The target is a nuclear transport factor 2 family protein from Rhodothermales.

Target sequence: MRSLLLTLLLAGSLSAPALSQEVDWPEAAPEDVETLDGIMRAYYEVVSGAEGDPAEWERDKSLHIPEALVVITSARGDSVVFRPISISDWHANSGPVRARSFYEYEISREVRQHGSTVHVWSTYEWKSAPDGPVGGRGINSIEMVWDGSRYWITSWSFDGRGTPVPLEYMPQDIPGAWNGDR

Starting nanobody, numbered sequentially along the chain: QVQLQESGGGLVQAGGSLRLSCAASGRTDDIYAMGWFRQAPGKEREFVAAIDWSDGRTYDADSVKGRFAISRDNAKNTVYLQMNSLKPEDTAVYYCAASVPTSPSYPFFPFEYWGQGTQVTVSS

Predicted starting complex, target first:
């Protein structure tokens, strides 16, 4: 998002400096962004669905700032490879339709927050069918800000190499632990 | 690395046909899907069609359904786009793309490898 710069200090100016282009960006549903539980639920719902369902790219954009950075790692032999990519480019490089049934959901999270800055270490599972076996697990490292009215995702990353989730990040039986609500 | 080379673009009259080809080379053993995208000047890149390399299932954008057909030759690591009933609105640079993710269950094709593009121009 770009803001109008104030240039009125030069009242005799022939023109204001050109501002950066406005970014046309989807408006979020309030329930998706007004609470941490809301935005985390929406984060996983946008990739979940039946084969043939349309991608929810507009909803997914609405969770993020336009400049949000996505970093996904993968393996190439013994090396780790990755490419930083914007959320918009991530969507543009994907198809508009789910090629396969896929249901991803959060099973545990650790939250670090100081004022407006929020980090979520989110443990997830996925399945190919709602009642099927767990197909895999991973962790999304998600950075957000709270602007006084809503959460905004500013970046996220995950390990695409299938690294096992350590037991310490699986659901915990301790008071106050968040262990999924679905 | 996977390298992609498109061919078959050119100038054609409305109502005509073209066939695009894209050959993959390099580390092709892990190809999970191949597809076609297009971009007209000043517009976002648009999905056109894809083929799942494991089972041959195809996916078409609504804007080209019934007119374009994606197909493959696994032995040559080559994908084709047959474009029929072409319209001026189909004018764009067409890009071949390949996906080689570590998880074949992922519901979208995260296309990481791209060709340089081939121009298709449809005149009225």
């Amino acid at each position: 998002m770009r803001s109008l710069l104030l240039t009125l200090l030069l009242a005799g100016s022939l023109s204001a400096p050109a501002l950066s282009q406005e970014v046309d960006w989807p408006e979020a549903a309030p329930e998706d962004v007004e609470t941490l539980d809301g935005i985390m639920r929406a984060y996983y719902e946008v990739v979940s669905g039946a084969e043939g369902d349309p991608a929810e790219w507009e909803r997914d954009k609405s969770l993020h700032i336009p400049e949000a950075l996505v970093v996904i790692t993968s393996a190439r032999g013994d090396s780790v490879v990755f490419r930083p990519i914007s959320i918009s480019d991530w969507h543009a490089n994907s198809g508009p339709v789910r090629a396969r049934s896929f249901y991803e959901y959060e099973i545990s999270r650790e939250v670090r927050q100081h004022g407006s800055t929020v980090h979520v270490w989110s443990t997830y599972e996925w399945k190919s069918a709602p009642d099927g076996p767990v197909g895999g697990r991973g962790i999304n490292s998600i950075e957000m800000v709270w602007d006084g009215s809503r959460y905004w995702i500013t970046s996220w990353s995950f390990d695409g190499r299938g690294t096992p989730v350590p037991l310490e990040y699986m659901p915990q039986d301790i008071p106050g632990a968040w262990n999924g609500d679905r | 690395q996977v390298q992609l080379q498109e061919s078959g673009g050119g100038l054609v009259q409305a109502g005509g046909s073209l066939r695009l080809s894209c050959a993959a080379s390099g580390r092709t053993d892990d190809i999970y899907a191949m597809g076609w995208f297009r971009q007209a000047p000043g517009k976002e890149r648009e999905f056109v069609a894809a083929i799942d390399w494991s089972d041959g299932r195809t996916y078409d954008a609504d804007s080209v359904k019934g007119r374009f057909a994606i197909s493959r030759d696994n032995a040559k690591n080559t994908v084709y786009l047959q474009m029929n009933s072409l319209k001026p609105e189909d004018t764009a640079v067409y890009y071949c793309a390949a996906s080689v993710p570590t998880s074949p269950s992922y519901p979208f094709f995260p296309f990481e490898y791209w060709g340089q593009g081939t121009q298709v121009t449809v005149s009225s």

Every structure and effect on binding described here comes from computation rather than experiment.

## Trial 1: Two CDR3 prolines

Would the P107Q/P110Q variant bind more weakly or more strongly than the starting nanobody? Probably neither; the prediction is roughly equal.

Q107 still rests against target F102 but loses proline's backbone hydrogen bond with target A99. P110 only grazes target N93 and S94, whereas Q110 hydrogen-bonds to target S94 and the W90 backbone. Loss and gain may cancel, and the starting nanobody remains the working design.

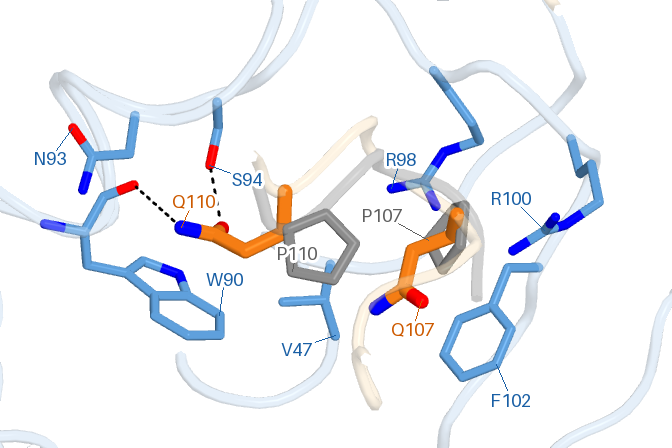
P107Q and P110Q near target W90, S94 and F102, with old side chains gray, new ones orange and target residues blue. Here and below, any dashes link polar atoms that lie close in one sampled model; the description keeps to bonds found in a majority of the models.

## Trial 2: Aromatics in CDR1 and CDR3

If Y32E and F111L are made, is the result a stronger or weaker binder? Weaker, by prediction.

Beforehand, binder Y32 lies against target R100, and binder F111 shares a backbone hydrogen bond with target N93. The variant cannot be placed reliably on the target, so the cost of losing either ring is unclear. Neither replacement is kept.

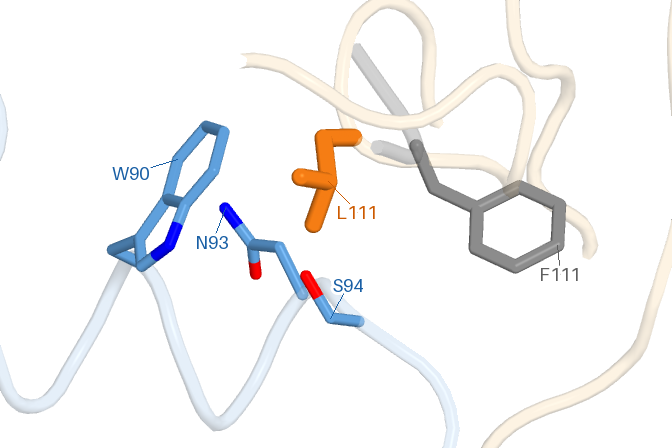
F111L laid onto the earlier design's pose, beside target W90, N93 and S94.

## Trial 3: Position 109

Is F109I in CDR3 tolerated without loss of affinity? Yes, with predicted affinity about unchanged.

Isoleucine covers target A99 as phenylalanine does, suggesting that this contact needs no ring. Elsewhere, binder E112 gains a salt bridge with target R83, while binder F108 loses touch with target V97. The working design retains F109.

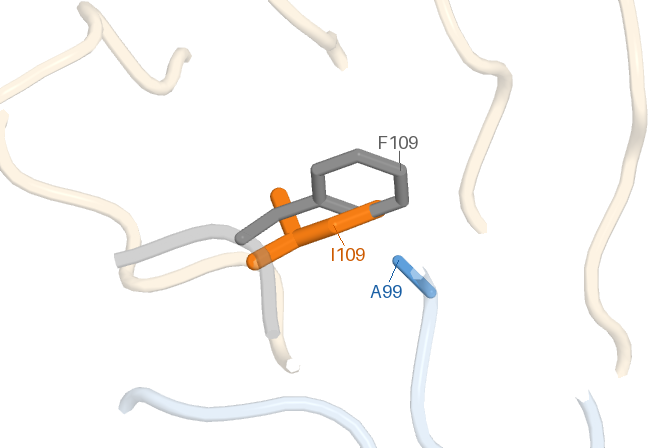
F109I beside target A99.

## Trial 4: Position 103

What does S103N in CDR3 do to complex formation? It is predicted to favor it.

Serine has no lasting contact here, while the longer asparagine reaches target W126. That added packing plausibly explains the gain, and S103N enters the working design.

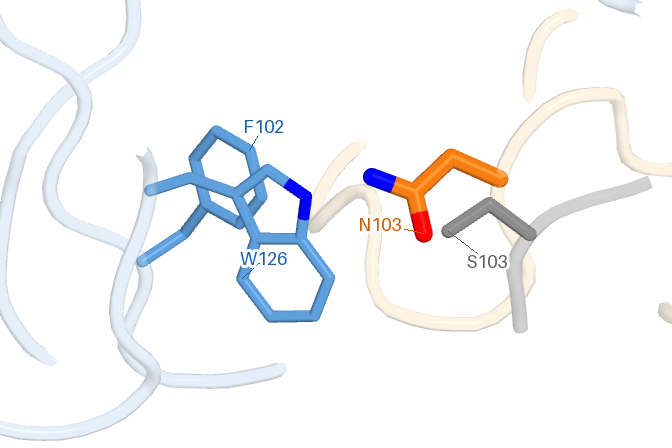
S103N with target F102 and W126.

## Trial 5: The CDR2 arginine

Would R57W weaken or strengthen binding relative to the working design? Weaken it greatly, according to the prediction.

Binder R57 forms a salt bridge with target E51. Tryptophan is bulky and uncharged, so losing that pairing is a likely cause, although the variant has no dependable pose to inspect. R57 stays.

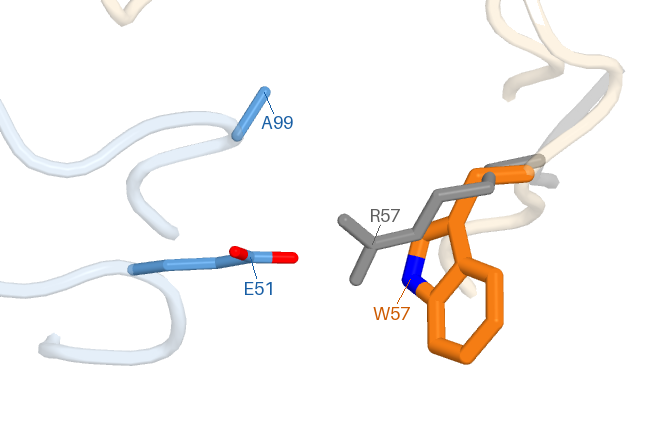
R57W with target E51 and A99.

## Trial 6: Position 111

With F111Y in CDR3, would you expect a stronger or weaker binder? A much weaker one is predicted.

Tyrosine could in principle preserve F111's backbone hydrogen bond with target N93, so that contact does not explain the result. The added hydroxyl may fit poorly, but no trustworthy placement emerges to check this. F111 is retained.

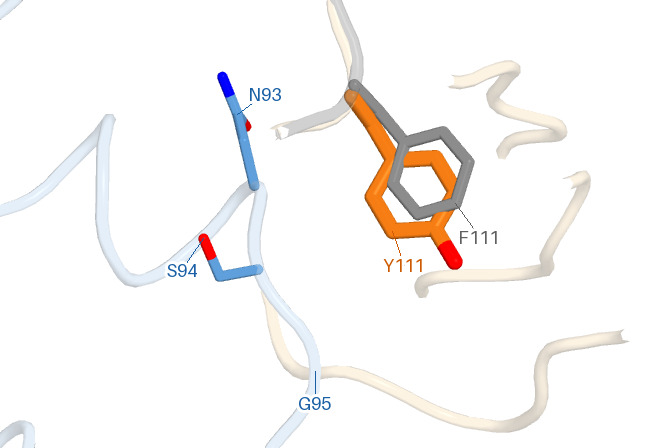
F111Y near target N93, S94 and G95.

## Trial 7: Position 106

Can CDR3 take Y106F without losing affinity? No, predicted affinity falls sharply.

Binder Y106 sits against target W90 and F102. Phenylalanine lacks only the hydroxyl, which suggests that this group matters in the present design, though the variant's binding position is too uncertain to show how. The tyrosine stays.

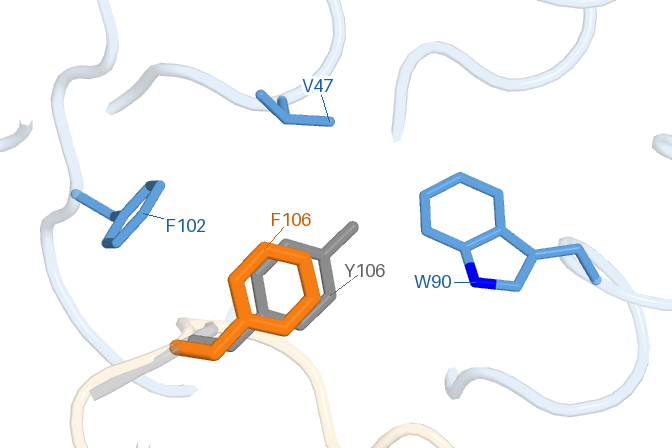
Y106F among target V47, W90 and F102.

## Trial 8: Positions 55 and 106

How does combining D55G with Y106F affect complex formation? It is predicted to be strongly disfavored.

Binder D55, in CDR2, has no regular target partner, and again the complex cannot be modelled with confidence. Y106F alone already carries a large penalty, which the glycine evidently fails to repair. Both are dropped.

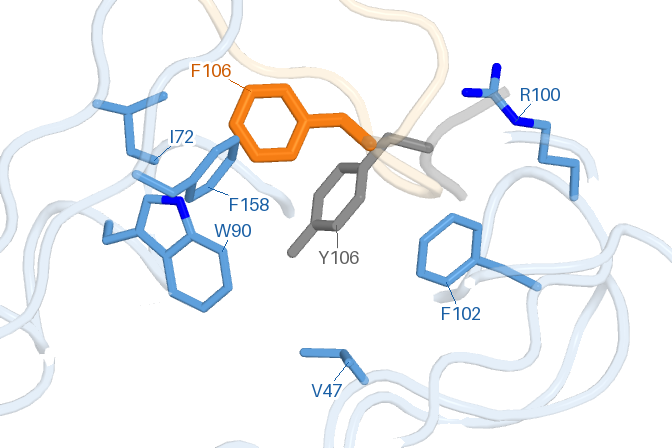
Y106F with target residues including I72, W90, F102 and F158.

## Trial 9: Positions 101 and 110

Would the P101E/P110Y variant bind more weakly or more strongly? Far more strongly, the prediction says.

In CDR3, P101 makes no consistent contact, but E101 forms a salt bridge with target R83. P110 merely brushes the surface, while Y110 lays its ring against target W90 and N93. Binder N103 also gains target F158, and binder S105 trades target W126 for a hydrogen bond to target Y124, although the salt bridge from binder D52 to target R100 disappears.

Charge pairing and fuller packing may both contribute; this trial cannot separate them. Both replacements join S103N in the working design.

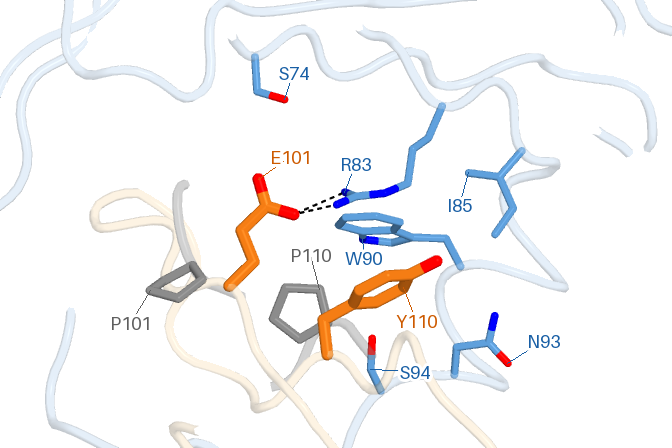
P110Y and P101E with target R83, I85, W90 and N93.

## Trial 10: Positions 105 and 107

Do S105F and P107I in CDR3 make a stronger or weaker binder? Much weaker, as modelled.

F105 exchanges serine's hydrogen bond to target Y124 for packing against target I72, W90 and F158. I107 keeps proline's contacts with target A99 and F102, but not R98. The nanobody shifts, and binder Y59, N103 and P104 lose contacts while Y32 and D52 gain some. The larger side chains may unseat the loop, and neither is adopted.

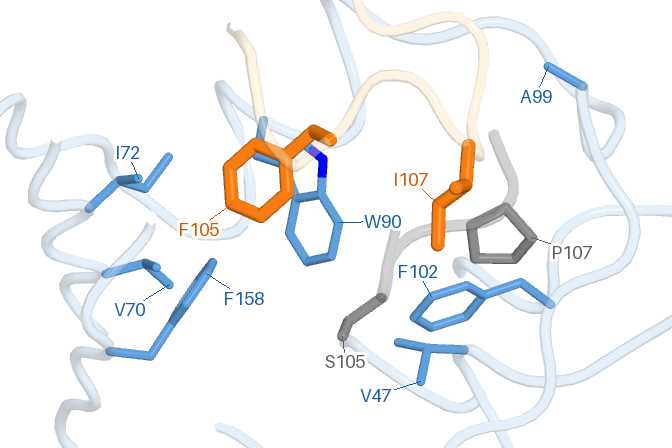
S105F and P107I near target I72, W90, F102 and F158, with the old binder laid onto the new pose.

## Trial 11: Positions 103 and 106

Are N103Y and Y106F tolerated together in CDR3? Yes, with computed affinity about the same.

Binder Y106 now hydrogen-bonds to target W90 and S94. F106 loses these bonds but keeps the packing and adds target W57. Y103 gives up asparagine's contact with target F158, meets target I72 and hydrogen-bonds to target R83 and R100. These gains, or the E101/Y110 background, may cushion the missing hydroxyl. The working design is unchanged.

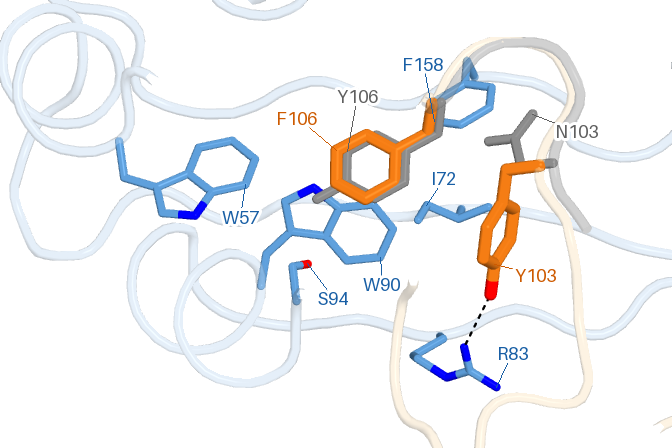
Y106F and N103Y with target W57, I72, R83, W90 and S94.

## Trial 12: Positions 107 and 108

What follows for complex formation from P107F and F108W in CDR3? It is predicted to be heavily disfavored.

W108 preserves phenylalanine's packing against target A55, W57, V97 and R98, adding a backbone bond with target G95. F107, however, loses proline's hold on target R98, A99 and F102, and binder R57 ends up near the similarly charged target R100. Position 107 looks the likelier culprit, but it is not tested alone. Both are discarded.

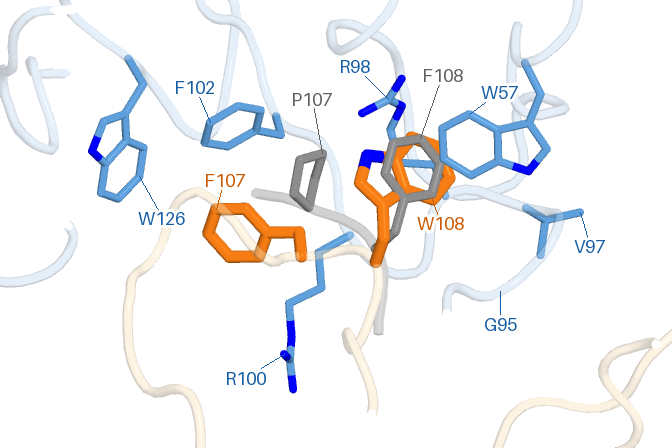
F108W and P107F with target W57, G95, R98 and F102.

## Trial 13: Positions 59 and 105

Would the Y59R/S105R variant bind more weakly or more strongly? More weakly, by prediction.

In CDR2, R59 gains a salt bridge with target E51 but loses tyrosine's packing against target A99. In CDR3, R105 keeps the hydrogen bond to target Y124 and also reaches target F102 and W126. These contacts do not readily explain the decline, though partly burying new charges could be costly. Neither is carried forward.

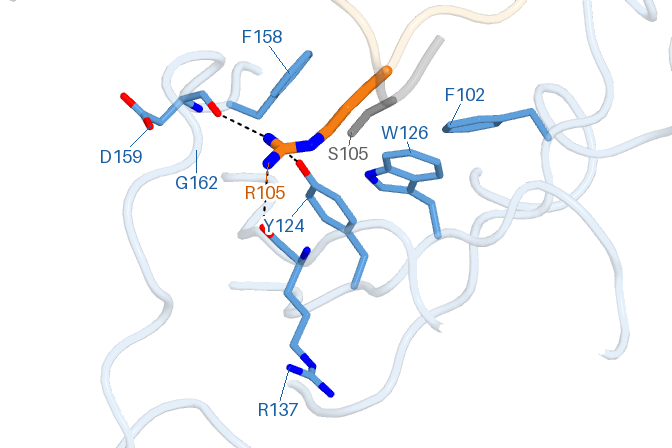
S105R with target F102, Y124, W126 and R137.

## Trial 14: Positions 105 and 109

If S105I and F109R are made in CDR3, is the binder stronger or weaker? It is expected to be far weaker.

I105 touches target F102 and W126 but cannot supply serine's hydrogen bond to target Y124. R109 retains the backbone bond with target G95 while losing the packing against target A99. Either swap in polarity may be at fault, and both are left out.

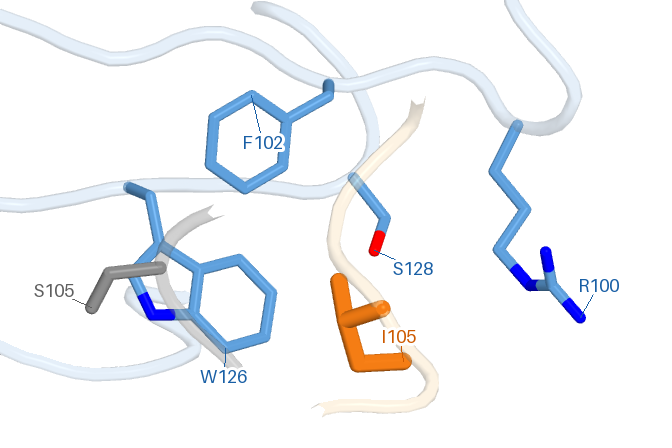
S105I near target F102 and W126, with the old binder laid onto the new pose.

## Trial 15: Revisiting 101 and 110

Can E101M and Y110N be made without loss of affinity? No, the predicted loss is large.

Neutral M101 forfeits the salt bridge with target R83 and only skims target S74 and A75. N110 still meets target W90 and hydrogen-bonds to target S94, but lacks tyrosine's packing against target N93. Meanwhile, binder Y106 loses its own bond to target S94. The new polar contacts seem a poor substitute for charge and ring, so E101 and Y110 remain.

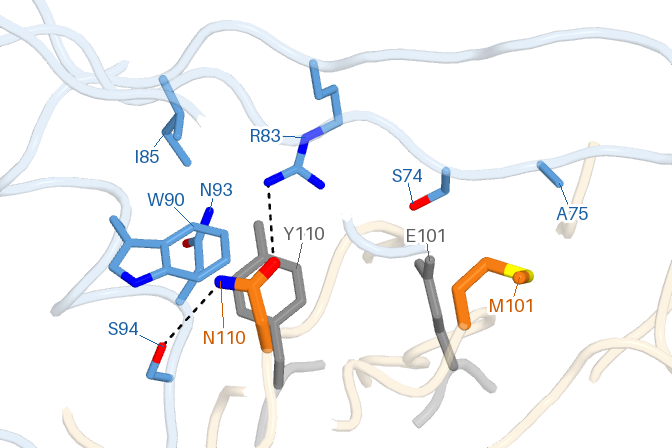
Y110N and E101M with target S74, R83, W90, N93 and S94.

## Trial 16: Positions 59 and 102

How do Y59F in CDR2 and T102L in CDR3 affect complex formation? They are predicted to favor it.

F59 stays against target V97 and A99, without tyrosine's hydrogen bond to the A99 backbone. Binder position 102 has no persistent target contact before or after. Elsewhere, framework R45 gains a hydrogen bond to the backbone of target A92, and binder Y106 reaches target W57. The benefit may therefore be indirect, and neither replacement can claim it alone. Both enter the working design.

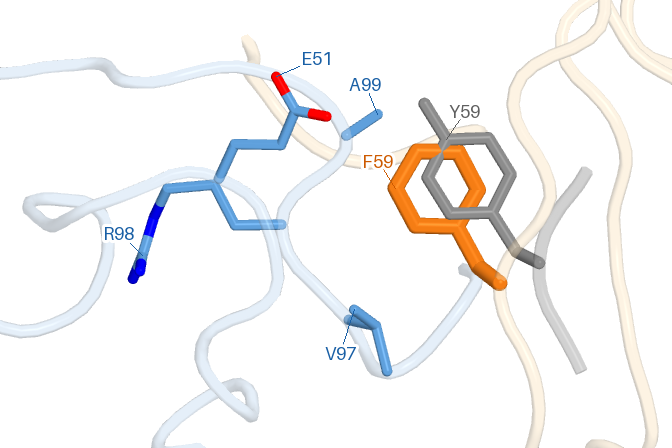
Y59F with target E51, V97, R98 and A99.

## Trial 17: Positions 57 and 110

Would R57H in CDR2 with Y110T in CDR3 weaken or strengthen binding? Weaken it considerably, as computed.

H57 scarcely reaches target E51, losing arginine's salt bridge and its hydrogen bond to the target A99 backbone. T110 hydrogen-bonds to target S94 but gives up packing against target W90 and N93, and binder S105 parts from target Y124. Both side chains may be too short for their predecessors' roles, and neither is kept.

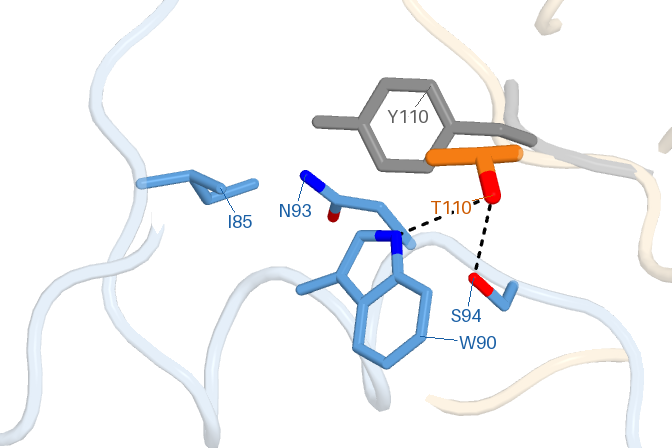
Y110T with target I85, W90, N93 and S94.

## What does this target want from a binder?

The best design carries Y59F, P101E, T102L, S103N and P110Y, and is predicted to bind far better than the start.

Final sequence: QVQLQESGGGLVQAGGSLRLSCAASGRTDDIYAMGWFRQAPGKEREFVAAIDWSDGRTFDADSVKGRFAISRDNAKNTVYLQMNSLKPEDTAVYYCAASVELNPSYPFFYFEYWGQGTQVTVSS

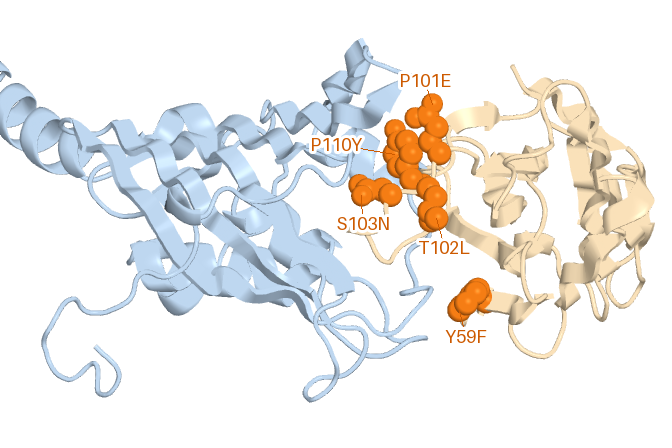
The whole final complex, target pale blue and binder pale orange, with side chains that differ from the start as orange spheres.

The predictions favor a largely aromatic CDR3. Binder Y106 and Y110 cover target W90, F108 lies among target V47, A55, W57 and V97, and compact P107 meets target F102. The backbones of binder P107, F109 and F111 bond with target A99, G95 and N93, respectively. Isoleucine also serves at 109.

Around this core, they favor complementary charges: binder R57 for target E51, and binder E101 for target R83. A small, polar S105 suits target Y124, asparagine outdoes serine at 103, and a ring at 59 covers target V97 and A99. Framework R45, F47 and W114 add contacts along target A92 to P96.

The predictions discourage replacing R57 or F111, and removing the Y106 hydroxyl is tolerated only in the later design alongside N103Y. Larger residues at 105, bulky hydrophobic ones at 107 and small polar substitutes for Y110 also accompany weaker predicted binding, though always in paired replacements. Several of those variants gain new contacts, so a gain is best weighed against what it displaces.